# Editing a minibinder against a YCII-related domain-containing protein

The target is a YCII-related domain-containing protein from Micromonospora, possibly a single domain of it.

Target sequence: MFSAAAEAHGQGCATGVGLARGEHAPHRVGPRPPAGADRCHLVSMSDRANAEVTVKYMVMTYGSPSAWEALAGTGPNAMSPAEIAAHFEAMQALQKELAATGELVTAFGLSEPASAQTIDNHGGTPVVSDGPYAETKEFLAGFGIIDVATHERAVELAARFAGVVSTRVELRPVHG

Starting binder sequence: SKEEKFKKDLKEALKISLDNLLKDLEEQGEEMTRREVYNRLRSIASMAFVIFMRYNKNDKDLFE

Predicted complex (target, then binder):
């Protein structure tokens, strides 16, 4: 199991892999104002009365075939060990920032698509096949959950994740 | 050799990440919580696993 520290702490959405460092859920003393989601300071009753509702979003990173090759050390854009380390450091820094504002709930990176299995259970008899379920060549590499006051903030944060991982990112509201 | 390259690559990446962690532990003291240390260790392990899988893409490689 990759991370039991999903307690509001981010896991990196890495280029092509979606691997993440742990999340940092800042300690909170009260309800969050909308400008920063979770805040680690005392808030008054009037601040709580004015707090906006927040919405959770899943941020999903996808790896192209070339991105997965780069991480695997193959192809023309193979990452050096130093580049891999720098990538994880950059993602950790972003996740630490978002944990401090209370906007990062969790994040995880996923292993390469070849390690996946697809399970169908039509009629009560499971059928297992190797590989991910997808109709495209871009496969989920990682995900995070963010908790923000507005959709515009969610898009802003997703764009920051996309900039760090240099891959396509999908943003989707979470029910609940 | 393949084994020599694996160890060289792993050492290089680990040194970068561990040096950063050690520096933060020294400089931040009590401000670096156990939770942050845990998350840093998880991230370092994940990075190391990526490098490991470059050289062990097949289960049989683990049993050589």
């Amino acid at each position: 199991m990759f991370s039991a520290a999903a307690e509001a702490h981010g896991q990196g959405c890495a280029t092509g892999v979606g691997l993440a460092r742990g999340e940092h859920a800042p300690h909170r003393v009260g309800p969050r104002p909308p400008a920063g989601a979770d805040r680690c300071h005392l808030v008054s009753m009037s601040d709580r009365a004015n707090a906006e509702v927040t919405v959770k979003y899943m941020v999903m990173t996808y790896g192209s075939p070339s991105a997965w090759e780069a991480l695997a050390g193959t192809g023309p854009n193979a990452m050096s060990p130093a580049e891999i380390a720098a990538h994880f450091e950059a993602m950790q820094a972003l996740q630490k920032e978002l944990a401090a504002t209370g906007e990062l709930v969790t994040a995880f990176g996923l292993s390469e698509p070849a390690s996946a299995q697809t399970i169908d259970n039509h009629g009560g008899t499971p059928v297992v096949s190797d590989g991910p379920y997808a109709e495209t060549k871009e496969f989920l590499a990682g995900f995070g959950i963010i908790d923000v006051a507005t959709h515009e903030r969610a898009v802003e944060l997703a764009a920051r994740f996309a900039g760090v991982v240099s891959t396509r990112v999908e943003l989707r509201p979470v029910h609940g | 050799s393949k084994e020599e390259k694996f160890k060289k690559d792993l050492k290089e990446a680990l040194k970068i990440s561990l040096d950063n962690l050690l520096k933060d532990l020294e400089e931040q003291g009590e401000e670096m919580t156990r939770r942050e240390v845990y998350n840093r260790l998880r991230s370092i392990a994940s990075m190391a696993f990526v490098i490991f899988m470059r050289y062990n893409k097949n289960d049989k490689d683990l049993f050589e």

All structures and binding effects here are model predictions, and experiments might show something different.

1. Glu36Asp + Arg42Lys comes out ahead of the starting binder in the prediction. Both edits lie in helix 2 and preserve charge with a smaller side chain. Asp36 keeps the salt bridge to target Lys96, while position 42 goes from grazing target Ala107 and Phe108 to grazing Ala5 and Ala8. As the binder shifts, its Asn20 gains a hydrogen bond to target Glu89 and its Arg40 leaves target Gln92. Neither edit can be credited alone, and the candidate becomes the parent, the design that receives the next edits.

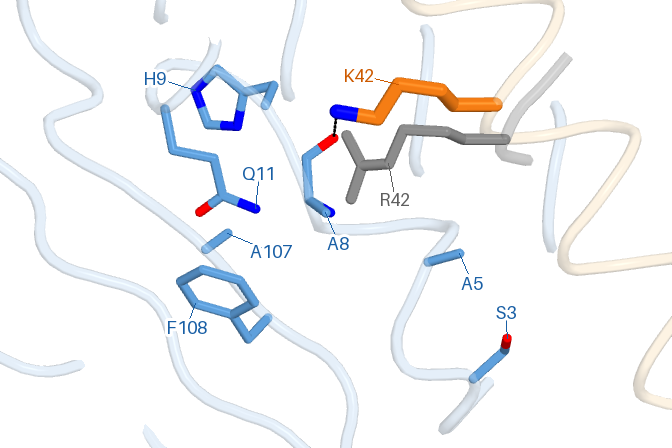
Binder edit Arg42Lys, old side chain in gray and new in orange, with target residues including Ala5, Ala8, Ala107 and Phe108 in blue. Throughout, dashed lines are the polar contacts of just the one model drawn; the text goes by what most predictions agree on, which may be fewer bonds.

2. Asp36Glu + Met47Pro is expected to hurt. In the parent, Asp36 pairs with target Lys96 and Met47 rests against target Ile84 and Phe88, but the candidate cannot be placed reliably on the target. Glutamate has already made that salt bridge, so suspicion falls on proline, which lacks a backbone amide hydrogen and may distort helix 2. The parent stays.

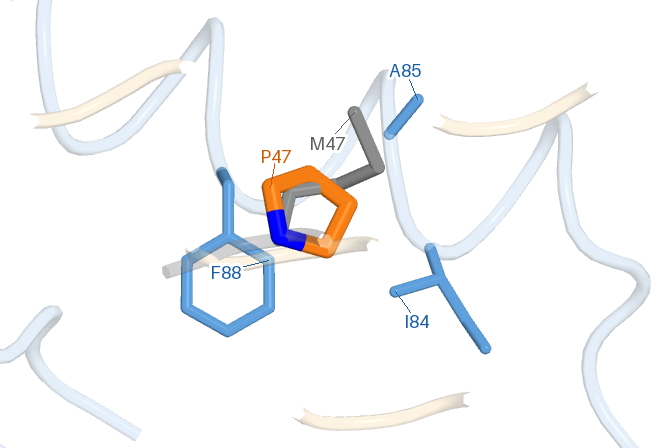
Binder edit Met47Pro with target Ile84, Ala85 and Phe88.

3. For Ala13Phe + Met47Ala, the predicted effect is positive. In helix 1, position 13 trades alanine's contact with target Pro81 for a ring against Ala85. In helix 2, the shortened side chain at 47 gives up target Ile84 but still meets Phe88. Adding bulk on one helix and removing it from the other may seat the binder better on this nonpolar patch, although the contributions cannot be separated. Both edits are carried forward.

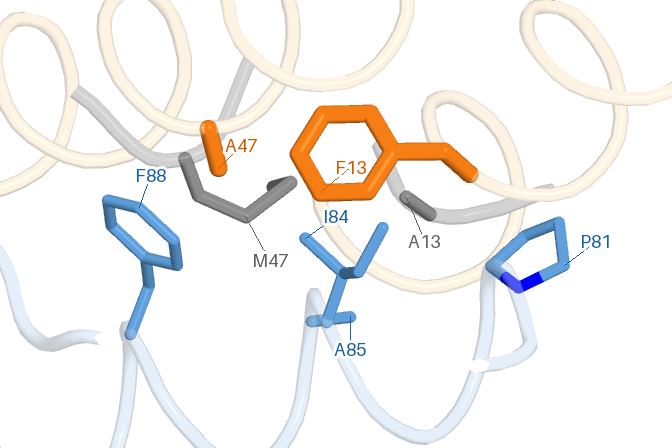
Binder edits Ala13Phe + Met47Ala with target Pro81, Ile84, Ala85 and Phe88.

4. Lys42Thr + Ile51Trp comes out far behind in the prediction. The parent's Lys42 only brushes target Val17, whereas its Ile51 lies against target Ile84. No dependable arrangement emerges for the candidate. Tryptophan may be too large for that spot, and threonine favors a helix less than lysine does, so either could contribute. Both are dropped.

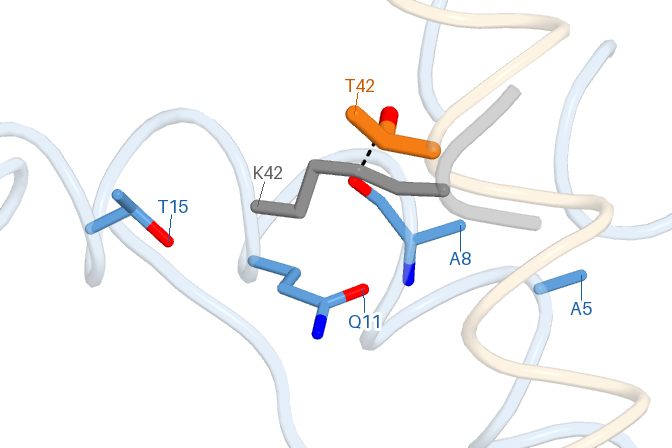
Binder edit Lys42Thr with target Ala5, Ala8, Gln11 and Thr15.

5. Phe49Lys is expected to help. The phenylalanine, in helix 2, has no lasting target contact, and the lysine just reaches target His9. The binder shifts so that its Val50 takes over from its Ile51 against target Ile84. The benefit may be indirect, arising from that repacking or from placing a water-compatible side chain at the rim of the interface. Lys49 joins the parent.

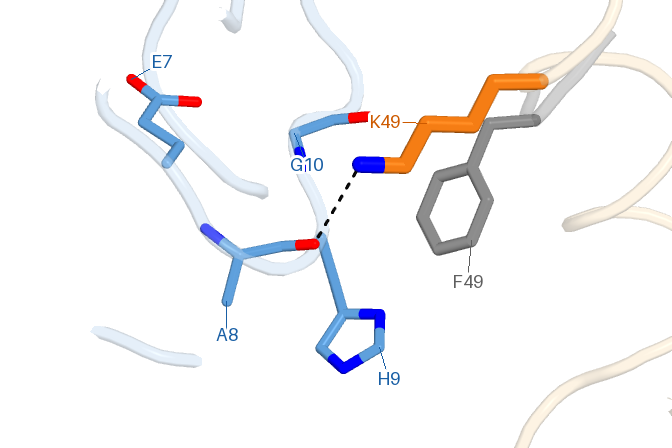
Binder edit Phe49Lys with target Glu7, Ala8, His9 and Gly10.

6. The predicted effect of Arg35Glu + Arg54Tyr is strongly negative. Position 35 holds no steady contact in either form. Binder Arg54, late in helix 2, hydrogen-bonds to the backbone of target Ala70, Leu71 and Met79 and lies against Ala72 and Gly73. Tyrosine instead rests on target Glu69, Ala72 and Thr74 without those bonds, and binder Val50 leaves target Ile84. The edit at 54 looks the likelier cause, and neither is kept.

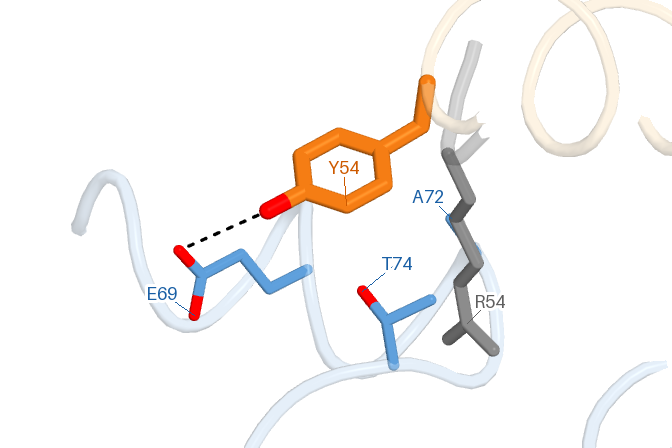
Binder edit Arg54Tyr with target Glu69, Ala72 and Thr74, the parent overlaid on the candidate's pose.

7. Phe13Met + Ser46Tyr comes out about level with the parent in the prediction. Met13 keeps target Ala85 but exchanges Ile84 for Pro81. Tyr46, in helix 2, retains serine's contact with target Phe88, reaches Ala4 and hydrogen-bonds to Glu7. Binder Ile16 gains target Ala85, but binder Asp24 approaches the similarly charged target Glu89. Gains and costs may cancel, and the parent is retained.

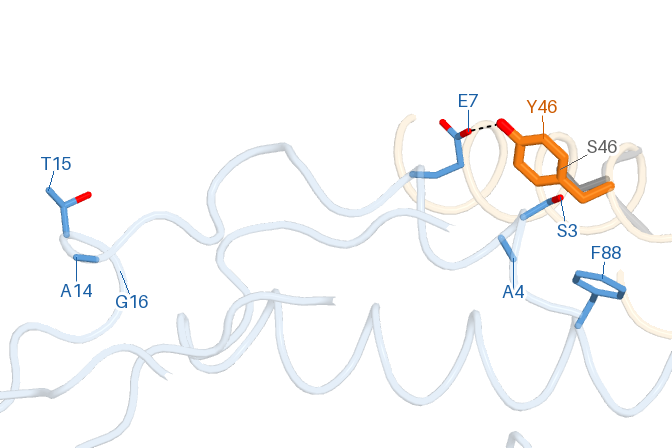
Binder edit Ser46Tyr with target residues including Ala4, Glu7 and Phe88.

8. Gln28Ile + Ala47Ser is expected to hurt considerably. In the parent, Gln28 of helix 1 skims target Lys96 and Ala47 sits against target Phe88. The candidate's placement is too uncertain to read new contacts. A hydroxyl may be poorly suited to the nonpolar contact at 47, but the isoleucine could also be responsible. Neither edit goes forward.

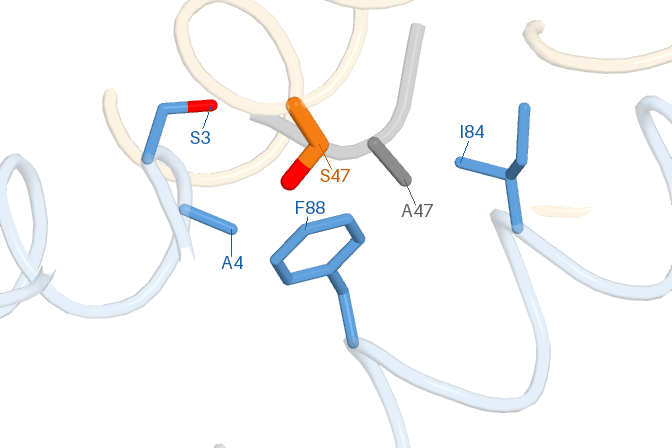
Binder edit Ala47Ser with target Ser3, Ala4, Ile84 and Phe88.

9. With Gln28Asp + Arg54Glu, the candidate falls far behind in the prediction. Position 28 loses its faint touch on target Lys96. Glu54 cannot donate arginine's hydrogen bonds to the target backbone, and although it bonds to target Thr74, it sits near the negative Glu69. Binder Ser46 and Val50 both leave target Phe88, and new packing elsewhere apparently fails to compensate. The charge reversal at 54 is the more plausible cause, and the parent stands.

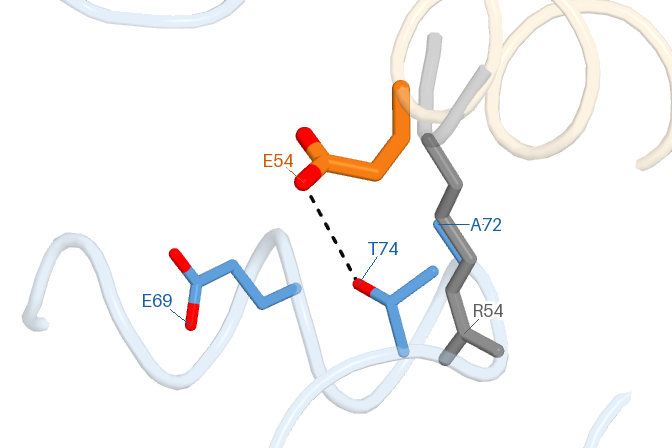
Binder edit Arg54Glu with target Glu69, Ala72 and Thr74, the parent overlaid on the candidate's pose.

10. Arg35Glu alone has an essentially neutral predicted effect. The binder shifts, but neither side chain at this helix 2 position engages the target steadily. That tolerance points to Arg54Tyr as the source of the loss in candidate 6. The edit is not adopted.

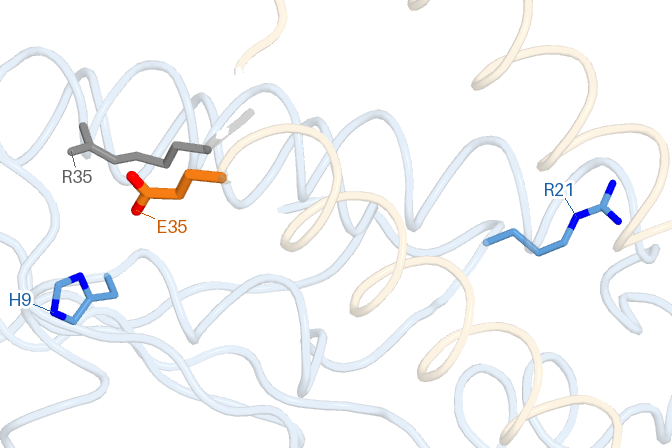
Binder edit Arg35Glu with target His9 and Arg21.

11. Lys5Glu is expected to make little difference. This position, early in helix 1, has no persistent target partner before or after the edit, which probably explains why reversing its charge matters so little despite a shift in pose. The parent keeps Lys5.

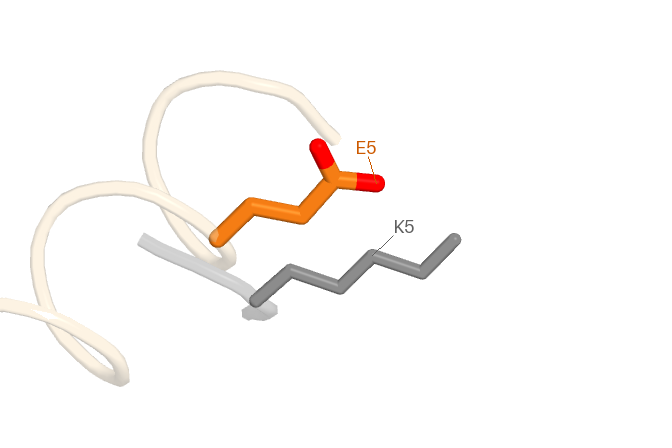
Binder edit Lys5Glu, with no target residue near enough to draw.

12. For Asp36Leu + Arg54Tyr, the predicted effect is sharply negative. Leucine cannot form aspartate's salt bridge with target Lys96, and tyrosine replaces the arginine that bonds to the target backbone. The candidate finds no trustworthy pose, perhaps because helix 2 loses polar anchors near both ends. The cost of Asp36Leu itself remains unknown, and both edits are discarded.

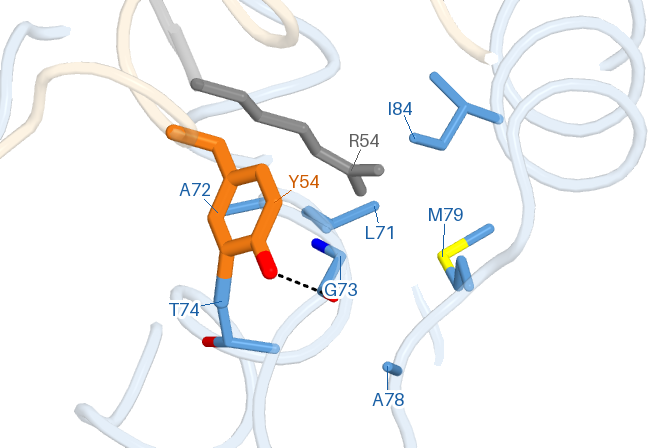
Binder edit Arg54Tyr with target residues including Leu71, Ala72, Gly73 and Met79.

13. Arg54Tyr by itself comes out far behind in the prediction. Tyrosine keeps a contact with target Ala72 but none of the backbone hydrogen bonds. Binder Ser46 also parts from target Phe88, and binder Val50 from target Ile84. This edit is therefore enough for a large loss, suggesting that arginine's branched, hydrogen-donating tip also holds the neighboring packing in register. Arg54 stays.

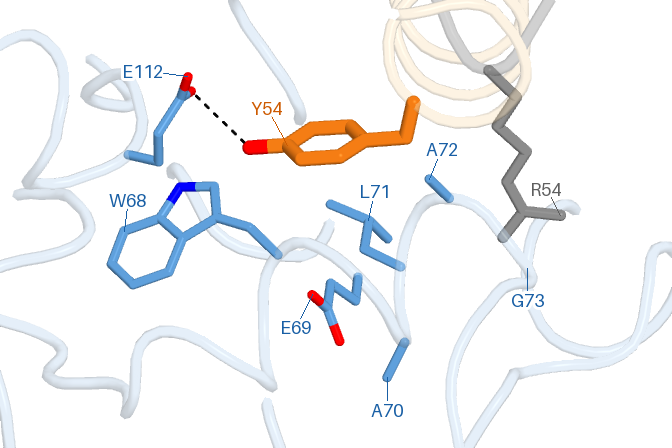
Binder edit Arg54Tyr with target residues including Ala70, Leu71, Ala72 and Gly73.

14. Met53Asp + Asn56Lys comes out ahead in the prediction. Neither original residue has a stable target contact. Lys56, in the loop after helix 2, now forms a salt bridge with target Glu112, and binder Lys42 settles against target Glu7. Asp53 also lies near Glu112, where its like charge should be unfavorable. The new salt bridge may outweigh that repulsion, though the edits are not tested separately. Both enter the parent.

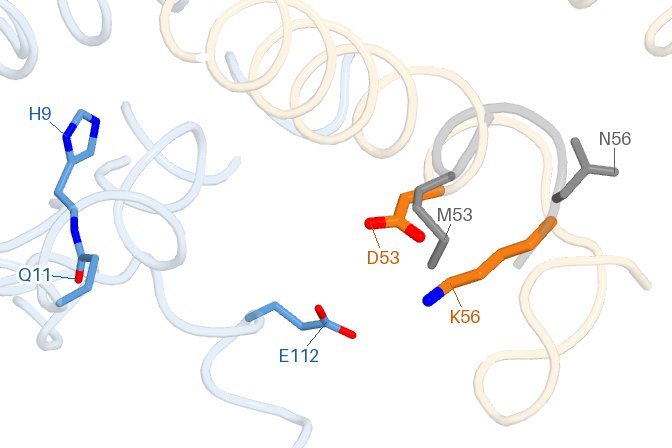
Binder edits Met53Asp + Asn56Lys with target His9, Gln11 and Glu112.

15. Arg54Tyr, applied to this updated parent, is expected to hurt badly. The backbone hydrogen bonds give way to packing against target Glu69, Ala72 and Thr74, and binder Val50 loses target Ile84 and Phe88. Binder Lys5 gains a hydrogen bond to the backbone of target Gly73, and binder Lys57 a salt bridge to target Glu112, but these seem poor substitutes. The parent is unchanged.

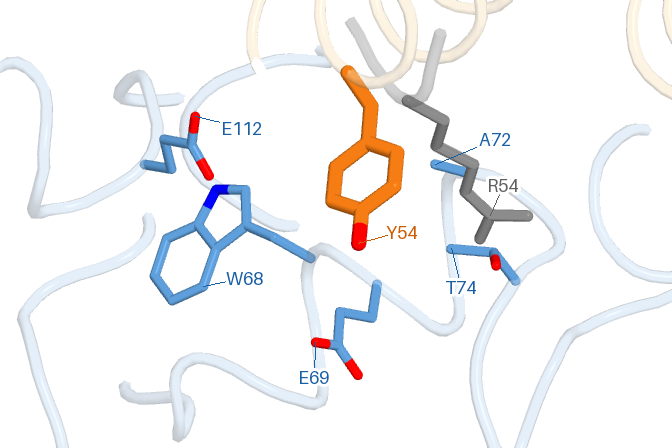
Binder edit Arg54Tyr with target residues including Glu69, Ala72 and Thr74, the parent overlaid on the candidate's pose.

16. Asn39Arg + Arg54Val has a strongly negative predicted effect. The parent's Asn39, in helix 2, makes only glancing contact with target Gln92, and the candidate has no reliable placement. Valine is short and its side chain cannot hydrogen-bond, so losing Arg54's hold on the target backbone is a likely explanation, while the effect at 39 is unresolved. Neither edit is retained.

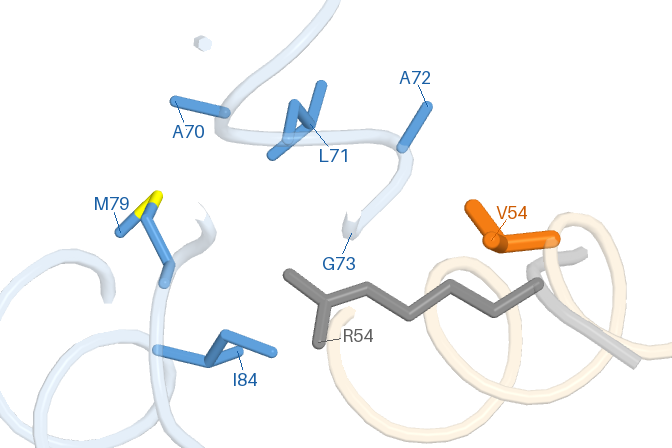
Binder edit Arg54Val, overlaid on the parent's pose, with target residues including Ala70, Leu71 and Met79.

17. Arg54Leu leaves the candidate far behind in the prediction. Leucine finds nonpolar partners in target Trp68, Leu71 and Ala72, and binder Tyr55 adds a hydrogen bond to the backbone of Ala72. However, arginine's hydrogen bonds disappear, as does binder Val50's contact with target Ile84. Hydrophobic packing appears unable to replace the polar interactions at this site, and the edit is set aside.

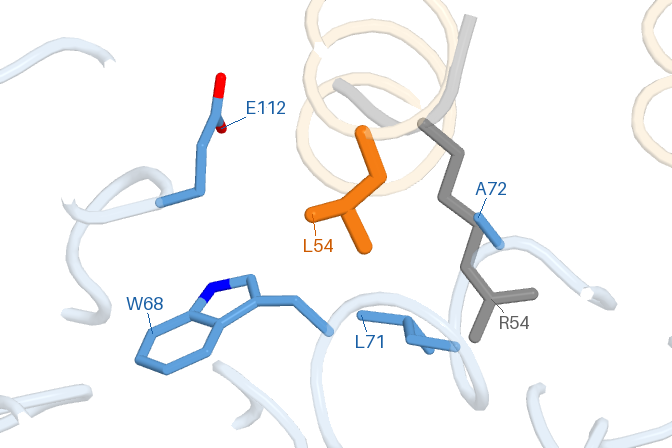
Binder edit Arg54Leu with target Trp68, Leu71, Ala72 and Glu112, the parent overlaid on the candidate's pose.

18. Ile51Met is expected to hurt substantially. In this parent, Ile51 of helix 2 only grazes target Ile84, and methionine meets it more fully. Yet the binder shifts, separating its Lys42 from target Glu7 and its Asp53 and Lys56 from target Glu112. The closer local fit may come at the price of the Lys56 salt bridge, though the contacts do not clearly explain so large a loss. Ile51 remains.

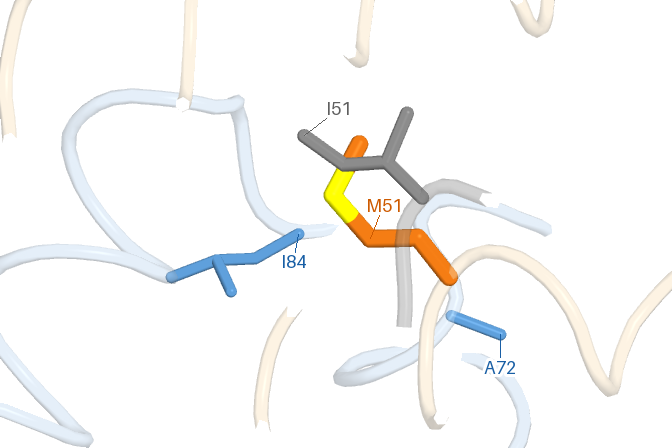
Binder edit Ile51Met with target Ala72 and Ile84.

The best design overall is candidate 14, which carries Ala13Phe + Glu36Asp + Arg42Lys + Met47Ala + Phe49Lys + Met53Asp + Asn56Lys. It comes out far ahead of the starting binder in the prediction, and its interface is modelled with confidence.

Final binder sequence: SKEEKFKKDLKEFLKISLDNLLKDLEEQGEEMTRRDVYNRLKSIASAAKVIFDRYKKNDKDLFE

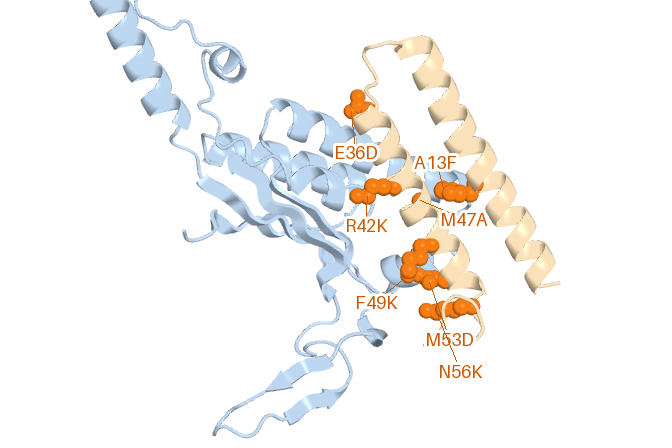
The whole final complex, with the target in pale blue, the binder in pale orange and side chains that differ from the start as orange spheres.

Against this target, the predictions most clearly favor arginine at binder position 54, hydrogen-bonded to the backbone of target Ala70, Leu71 and Met79. They also favor close packing along the target helix from Pro81 to Phe88. Binder Phe13 and Ile16 supply large nonpolar side chains around target Ala85, the small binder residues Ser46 and Ala47 meet target Phe88, and binder Val50 spans target Leu71, Ile84 and Phe88.

Around that core, the favored design offers complementary polar groups: Asp36 for target Lys96, Asn20 for target Glu89, Lys42 for target Glu7 and Lys56 for target Glu112, although their individual contributions are not isolated. At binder position 49, lysine is preferred to phenylalanine, while charge reversals at 5 and 35 matter little.

The predictions argue against aromatic, aliphatic or acidic replacements for Arg54, and against methionine at 51. With less certainty, because the edits come in pairs, they also disfavor tryptophan at 51 and proline or serine at 47. They tend to reward a new contact only when the backbone hydrogen bonds, nonpolar core and salt bridges survive alongside it.